# Fitting a minibinder to an AraC effector-binding domain

The binder covers a surface formed by two helices of the target and the strands and loops between them. Aromatic and methionine side chains fill much of this surface, with charged groups alongside. The target is an AraC effector-binding domain-containing protein from Alphaproteobacteria, and the binder is a four-helix protein of 73 residues.

Target sequence: MLEFKLTNVEEQPYLYEERSCSRDPSDISATMGGAFQNVMDFLSSRQISPIQVLAVYYTYDPDRMSFRAGFTVSPDAVTKADGAVKAAVTPAGQVLTFTHVGPYSELRHSYGLMMEYIEKNGLKLGAPTWEIYVDDPQVTPPEQLKTEIFVSLA

Starting binder: NFFEKYFKQFEENEEDDKEFLEKYVDKYFPDLSEEEKDKILQMLLDILKHFPFGPFGFFLIFAVIQEYKEKNQ

Predicted complex (target, then binder):
């Protein structure tokens, strides 16, 4: 059973690359993968330690997918942003949170349950929404993968 | 690319999406014929196919539901 909580969170600094792509699933997967790899290569070249893998979604557009792909880092690492790799913080304050446990292919269904919760409780979806991918999918059975979701409200 | 394999696991499972969406079609479009419900179901499946990541698929689905409710009050 999926549990939704209103939680006060602190800012988390991250380094990222922003990309947009077509809505073709293969293009989306390749573009996200490339962005994460580019940021990881950047972090390695600058000897910056990644803390958590995250994706951040600010906007929605019926014609394309836009996202930020990156990693949370220590606060002092944000000044090392350069070129295509940018720095930001996740919002502080009250957000809606939940943890999806299971295959990534089912995560969109958890967003359906989230939208039901938002409607039932008179809330409004804001921006951004961010996902933290807790477990390594290469060594974690799909049914045990944890994804932590944080949703800004309007 | 390691990250590409990582995100391929987000790829569509149409049969699972269909089962999940059928409950929304029945709940939010109860007065439509079975033919009309099937047309709505295909539209909702198309939305999820093209917005597989983040909250936007279901955000758009609920926008469709709200527009329907407003027109049929």
């Amino acid at each position: 059973m999926l549990e939704f909580k209103l939680t006060n969170v602190e800012e988390q600094p991250y380094l990222y690359e922003e990309r947009s792509c077509s809505r073709d699933p293969s293009d989306i997967s390749a573009t996200m993968g490339g962005a994460f790899q580019n940021v990881m290569d950047f972090l390695s070249s600058r000897q910056i330690s990644p803390i958590q893998v995250l994706a951040v979604y600010y906007t929605y557009d019926p014609d394309r997918m836009s996202f930020r792909a990156g990693f949370t880092v220590s606060p002092d690492a944000v000044t090392k942003a350069d070129g295509a790799v940018k720095a930001a913080v996740t919002p502080a304050g009250q957000v809606l949170t939940f943890t999806h446990v299971g295959p990534y292919s089912e995560l969109r269904h958890s967003y359906g349950l989230m939208m039901e919760y938002i409607e039932k409780n008179g809330l409004k979806l804001g921006a951004p929404t961010w996902e933290i991918y807790v477990d390594d999918p290469q060594v974690t059975p799909p049914e045990q993968l944890k994804t932590e979701i944080f949703v800004s409200l309007a | 690319n390691f990250f590409e394999k990582y995100f391929k696991q987000f790829e569509e499972n149409e049969e699972d999406d269909k089962e999940f969406l059928e409950k929304y079609v029945d709940k939010y479009f109860p007065d439509l014929s079975e033919e009309e419900k099937d047309k709505i179901l295909q539209m909702l499946l198309d939305i999820l196919k093209h917005f597989p990541f983040g909250p936007f698929g279901f955000f758009l689905i609920f926008a469709v539901i709200q527009e329907y409710k407003e027109k049929n009050q």

Binder helix 1 lies against target M32, F36, Y104 and Y133, while helix 2 follows the target helix bearing R108, H109 and E116. Helix 4 and the loop before it reach target Y57, Y60 and Y111.

All structures and binding effects described here are computed rather than measured. Each design is made from, and compared with, the current lead, initially the starting binder. Mutations and unlabelled residues belong to the binder.

## 1. F62Y

Predicted affinity falls with F62Y. In helix 4, F62 rests against target M115 and E116. Tyrosine adds only a hydroxyl, which may be costly to bury there, although the variant cannot be placed reliably enough to tell.

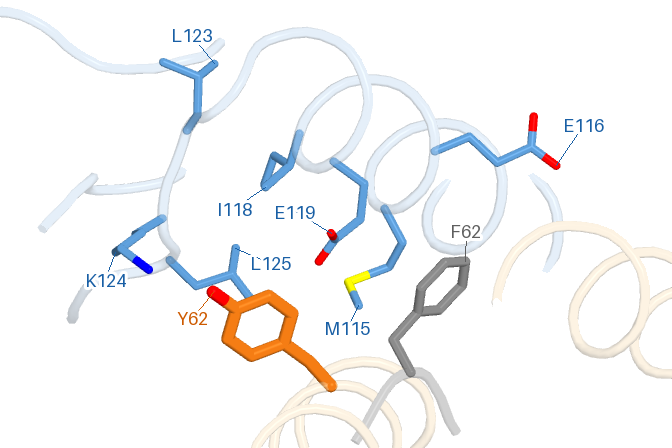
F62Y near target M115 and E116, with the old side chain gray, the new one orange and target residues blue. These views use one predicted model apiece and draw its polar contacts as dashes; the text follows the consensus of the predictions, so the two can differ.

## 2. H50Y

The H50Y design is a poorer predicted binder. H50, in helix 3, lies against target R23. The larger tyrosine ring may fit less well beside that arginine, but its position is uncertain.

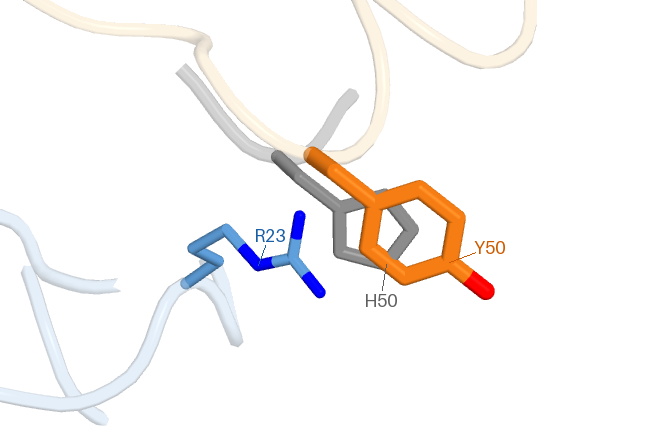
H50Y beside target R23.

## 3. D17S

D17S is expected to reduce affinity greatly. From helix 2, D17 forms a salt bridge with target R108 and a hydrogen bond to target H109. No dependable complex emerges for the variant, but serine, shorter and uncharged, probably cannot replace this pairing.

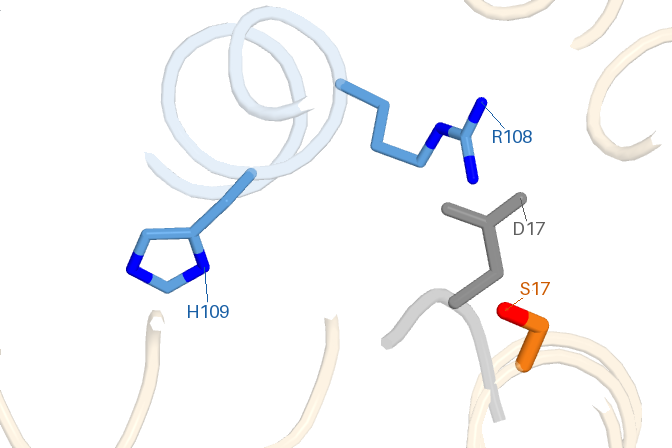
D17S with target R108 and H109.

## 4. Q9S + P52E + G54Y

With Q9S + P52E + G54Y, predicted affinity is much lower. In the lead, Q9 bonds backbone to backbone with target S105. In the loop before helix 4, P52 meets target I28, and G54 grazes target Y57, Y111 and E131. Replacing proline and glycine could reshape this loop, though the new arrangement is unresolved and no mutation can be singled out.

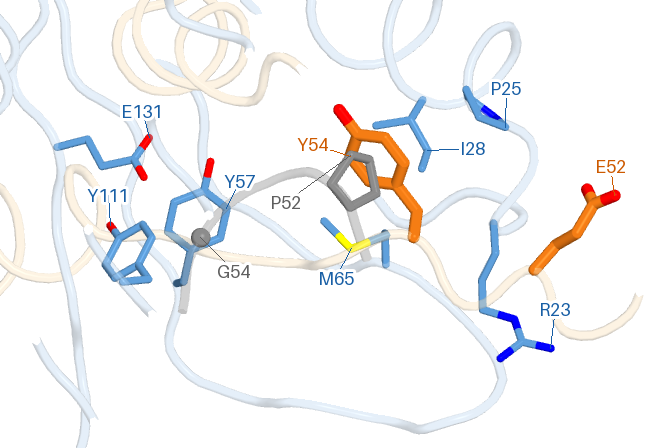
G54Y and P52E, laid onto the earlier design's pose, near target I28, Y57 and Y111.

## 5. P55Q

P55Q leaves predicted affinity about the same. At the start of helix 4, P55 sits against target Y57, Y111 and T129. Glutamine stays against target Y111 and hydrogen-bonds to target Y60. Elsewhere, E12 gains a salt bridge to target R108 while Y24 loses target E116, so gains and losses may cancel. Proline is retained.

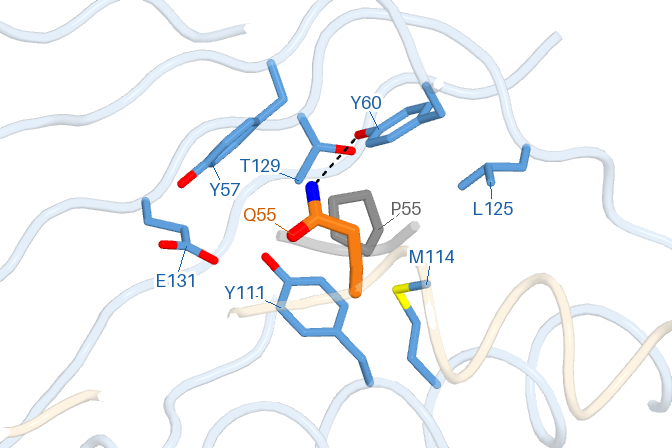
P55Q among target Y57, Y60, Y111 and T129.

## 6. F10D + E11H + F56V + F62T

The modelled interaction gets far weaker with F10D + E11H + F56V + F62T. In the lead, F10 contacts target Y104, L107 and Y133, F56 contacts target Y57, T59 and Y60, and F62 covers target M115. E11 is peripheral. The variant's placement is uncertain, but removing aromatic rings from both helices 1 and 4 plausibly sacrifices too much hydrophobic packing.

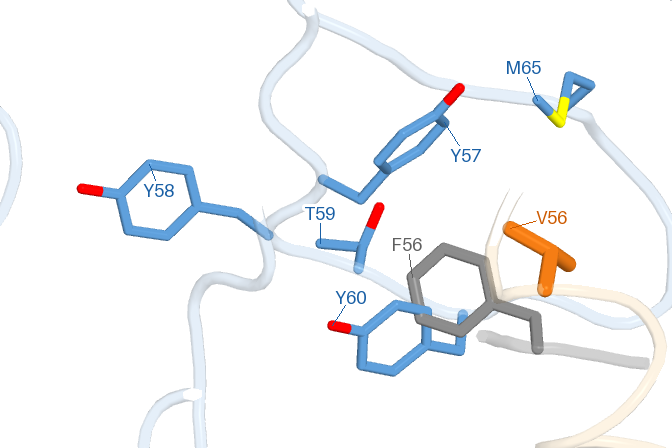
F56V beside target Y57, T59 and Y60.

## 7. F3L + L48V + F58L + F59W

F3L + L48V + F58L + F59W gives a much poorer predicted binder. F3 nestles against target G33, F36, Q37 and M40. L48 and F58 both meet target R108, and F59 meets target Y60 and L125. All the replacements are hydrophobic, which suggests that shape matters too, but without a reliable structure the cause stays open.

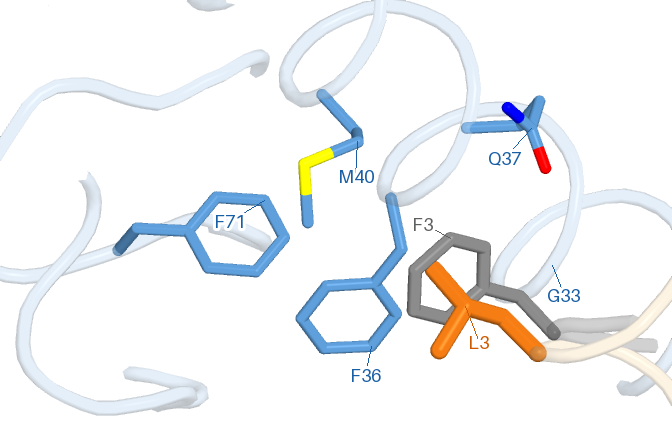
F3L among target G33, F36, Q37 and M40.

## 8. D16R + Y24N + F58E + F62R

Predicted affinity falls steeply with D16R + Y24N + F58E + F62R. D16 sits near the like-charged target E106, Y24 hydrogen-bonds to target E116, and F58 and F62 cover target Y111 and M115, respectively. The new contacts are unknown. Placing charges at packing positions may outweigh any relief of repulsion at position 16.

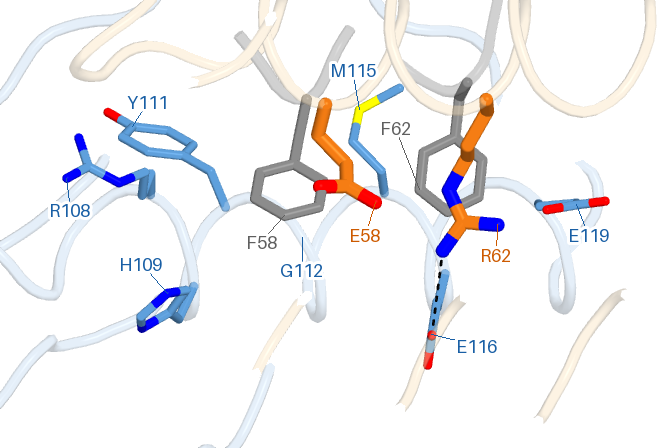
F58E and F62R along target R108, Y111, M115 and E116.

## 9. F51V

For F51V, predicted affinity is far lower. Loop residue F51 leans on target R23 and P62. A short, branched valine may offer arginine neither a flat face nor a polar partner, though no trustworthy pose confirms this. The starting binder is still the current lead.

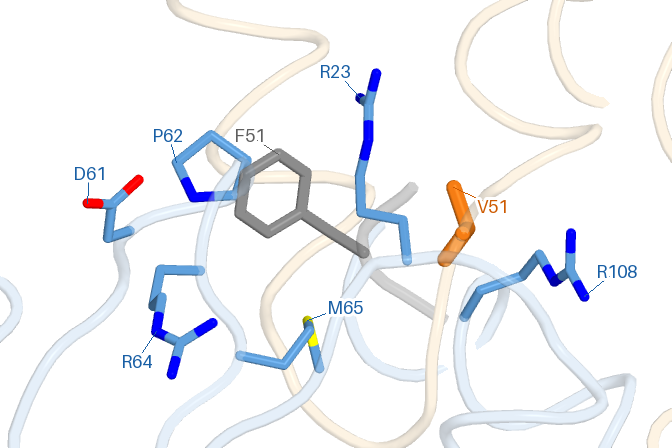
F51V near target R23, P62 and M65.

## 10. F58M

Predicted affinity rises sharply with F58M. In helix 4, the phenylalanine lies against target R108, Y111 and G112, and methionine keeps the first two of these. Elsewhere, Y24 gains contact with target G112, and Y28 with target E119. A flexible, unbranched side chain may let the helices settle better, although the contacts alone do not explain so large a gain. This design becomes the current lead.

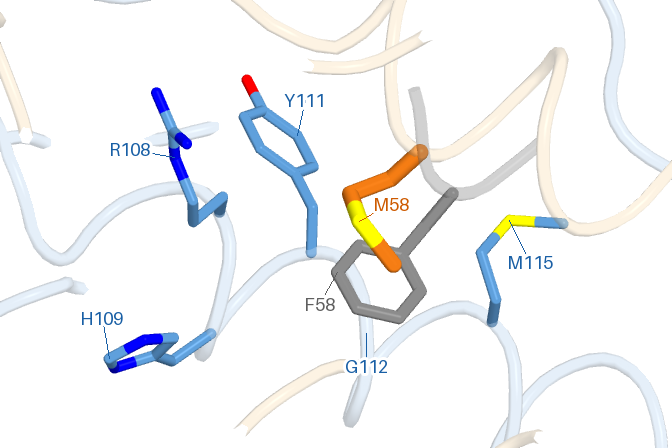
F58M against target R108, Y111 and G112.

## 11. F7I + F51N + F53V

The modelled interaction gets much stronger with F7I + F51N + F53V. In helix 1, I7 keeps target M32 and F36 while exchanging target Y133 for S29. In the loop, N51 trades packing against target P62 and M65 for a hydrogen bond to target R23. V53 keeps target M32 and reaches target Y57.

Smaller aliphatic groups may fit better around target M32, and asparagine offers a side-chain hydrogen bond that valine at position 51 could not. The contributions cannot be separated, and all three mutations are carried forward.

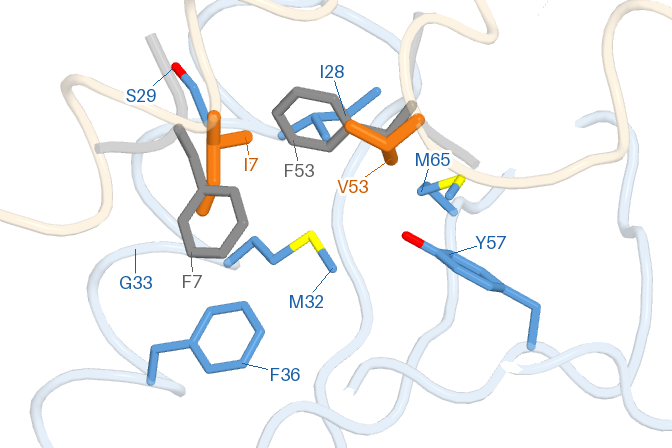
F7I and F53V around target S29, M32, F36 and Y57.

## 12. Y6F

Predicted affinity is essentially unchanged by Y6F. In the current lead, Y6 of helix 1 touches target P137, whereas phenylalanine also reaches target Y104 and Y133. Q9 and P52 gain backbone hydrogen bonds to the target as E12 and N13 lose hydrogen bonds. The hydroxyl seems dispensable, but the mutation is not adopted here.

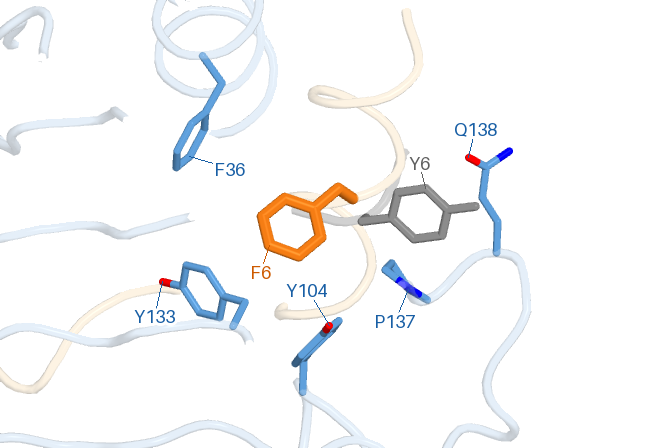
Y6F near target Y104, Y133 and P137.

## 13. I7H + E12W + F56L + F62T

I7H + E12W + F56L + F62T is expected to reduce affinity substantially. H7 hydrogen-bonds to target S29 but gives up target M32 and F36, and W12 loses the backbone bond to target R108. L56 retains only target Y60, and T62 only target M115. The new polar contacts apparently cannot repay such widespread loss of packing.

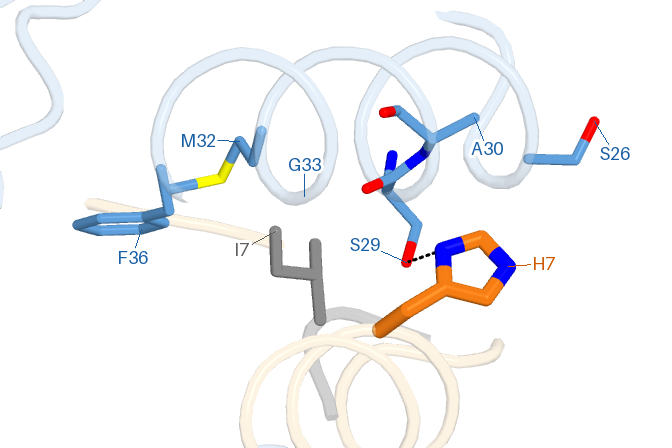
I7H beside target S29, M32 and F36.

## 14. F2Y

With F2Y, the modelled interaction holds about steady. Near the start of helix 1, either ring rests on target Q138, and tyrosine adds a hydrogen bond to target D136. That bond may merely replace one to water, bringing little net benefit. The current lead keeps F2.

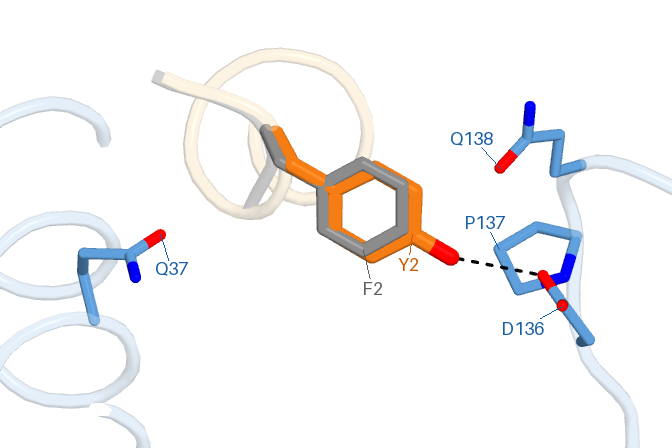
F2Y with target D136, P137 and Q138.

## 15. Y6F + E12P + N13Q + D16K

Y6F + E12P + N13Q + D16K is a better predicted binder. In helix 2, K16 turns a like-charge encounter with target E106 into a salt bridge. F6 shifts from target P137 to target F36, Y104 and Y133, while loop residues P12 and Q13 surrender hydrogen bonds to target R108 and S105.

Because Y6F alone changes little, the charge reversal is an attractive explanation. It is not isolated, however, and proline might also help by stiffening the loop. All four mutations enter the current lead.

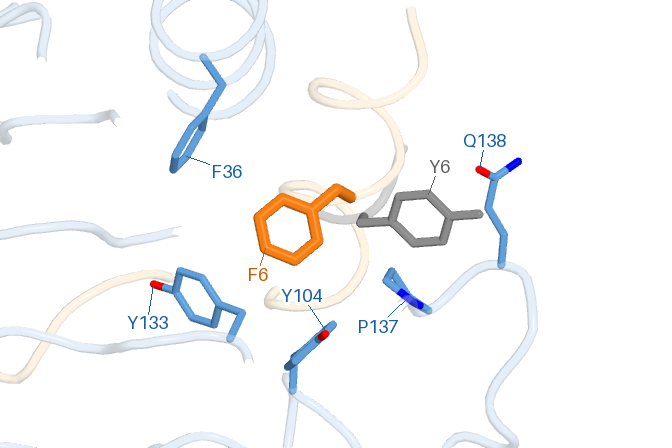
Y6F among target F36, Y104 and Y133.

## 16. E4S + P55R + Q66R

Predicted affinity is lower with E4S + P55R + Q66R. S4 loses the packing of E4 against target S29 and A30. R55 leaves target Y57 but hydrogen-bonds to target T129 and the backbone of target G126, and R66 forms a salt bridge with target E119. Lost packing, or the cost of partly burying arginine, may exceed the value of these bonds.

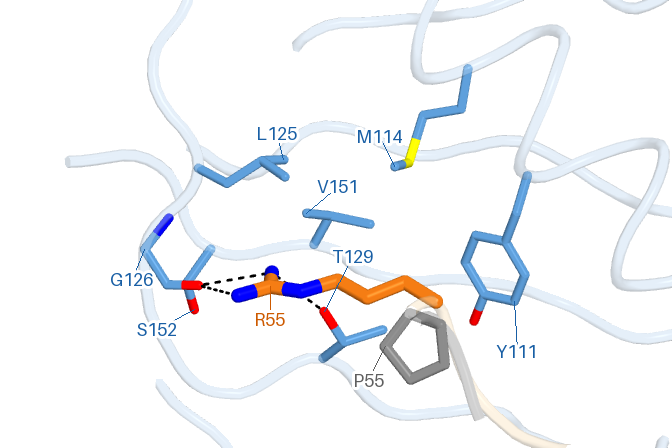
P55R near target Y111, L125, G126 and T129.

## 17. I7H + F10I + G54M

I7H + F10I + G54M makes the modelled interaction much weaker. In the lead, I7 covers target M32 and F36, F10 meets target Y104 and Y133, and G54 only brushes the target. The variant has no well-defined binding position. Both designs containing H7 fare badly, consistent with a hydrophobic preference there, but each carries other mutations.

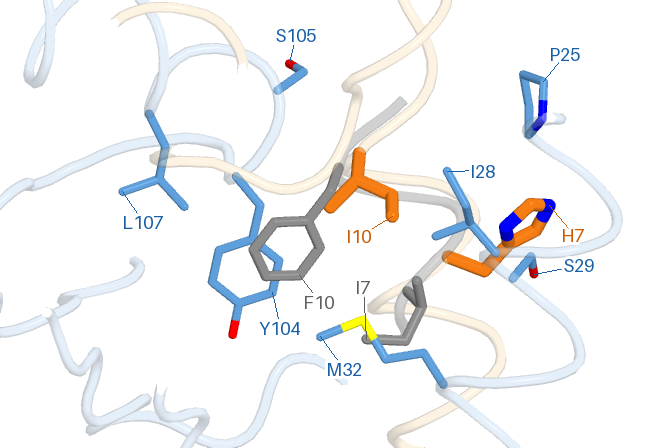
I7H and F10I near target S29, M32, Y104 and L107.

## 18. F6M + Y24L + D38E

Predicted affinity hardly moves with F6M + Y24L + D38E. M6 keeps target Y104 and Y133, exchanging target F36 for P137. L24 loses the hydrogen bonds to target G112 and E116, but Y28 now bonds to the latter, perhaps compensating. Position 38, in helix 3, has no lasting contact in either form. The current lead stands.

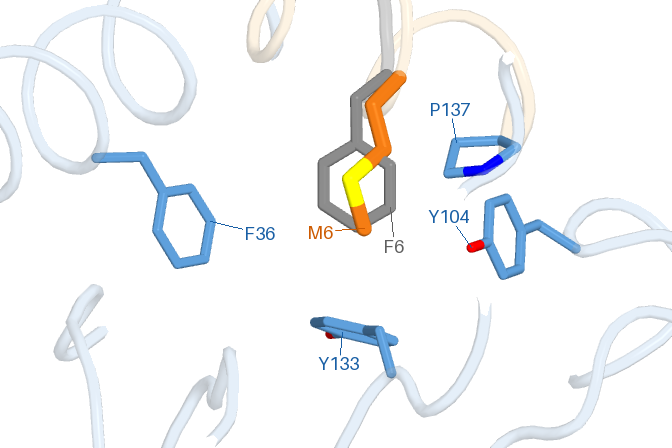
F6M among target F36, Y104, Y133 and P137.

## The resulting binder

Design 15 is the best overall, with far higher predicted affinity than the start. It carries Y6F + F7I + E12P + N13Q + D16K + F51N + F53V + F58M.

Final binder: NFFEKFIKQFEPQEEKDKEFLEKYVDKYFPDLSEEEKDKILQMLLDILKHNPVGPFGMFLIFAVIQEYKEKNQ

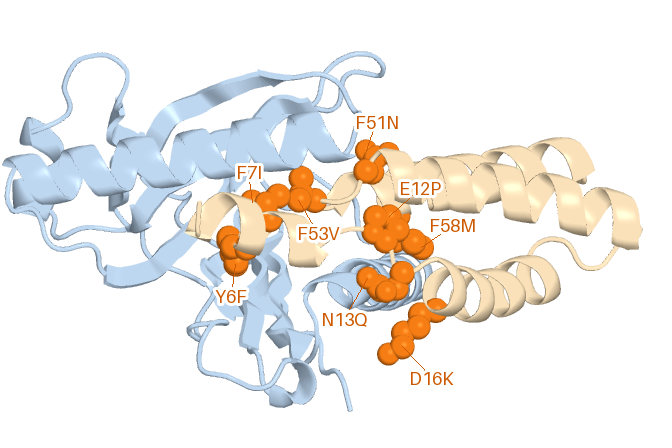
The final complex, with the target pale blue, the binder pale orange and side chains that differ from the start as orange spheres.

## What this target wants from a binder

The predictions favor hydrophobic side chains sized to their sites. On helix 1, F3 and I7 cover the patch around target M32 and F36, while F6 and F10 meet target Y104 and Y133. Position 6 also tolerates tyrosine or methionine. On helix 4, flexible M58 against target Y111 is the only gain traced to a single mutation. Around it, the best design keeps phenylalanines at 56, 59 and 62, covering target Y60, L125 and M115. The preceding loop pairs a compact V53 with P52 and G54.

Among polar contacts, the predictions most clearly favor aspartate at 17, facing target R108 and H109. They also prefer histidine to tyrosine at 50. Asparagine at 51, bonding to target R23, and lysine at 16, opposite target E106, are supported only in combination with other mutations.

Single mutations argue against serine at 17, valine at 51 and a hydroxyl on F62. Combined mutations warn, less specifically, against polar or charged groups at 7, 10, 58 and 62, a smaller side chain at 56 and bulk at 54. Extra hydrogen bonds or salt bridges do not reliably raise predicted affinity, especially when packing is given up to make them.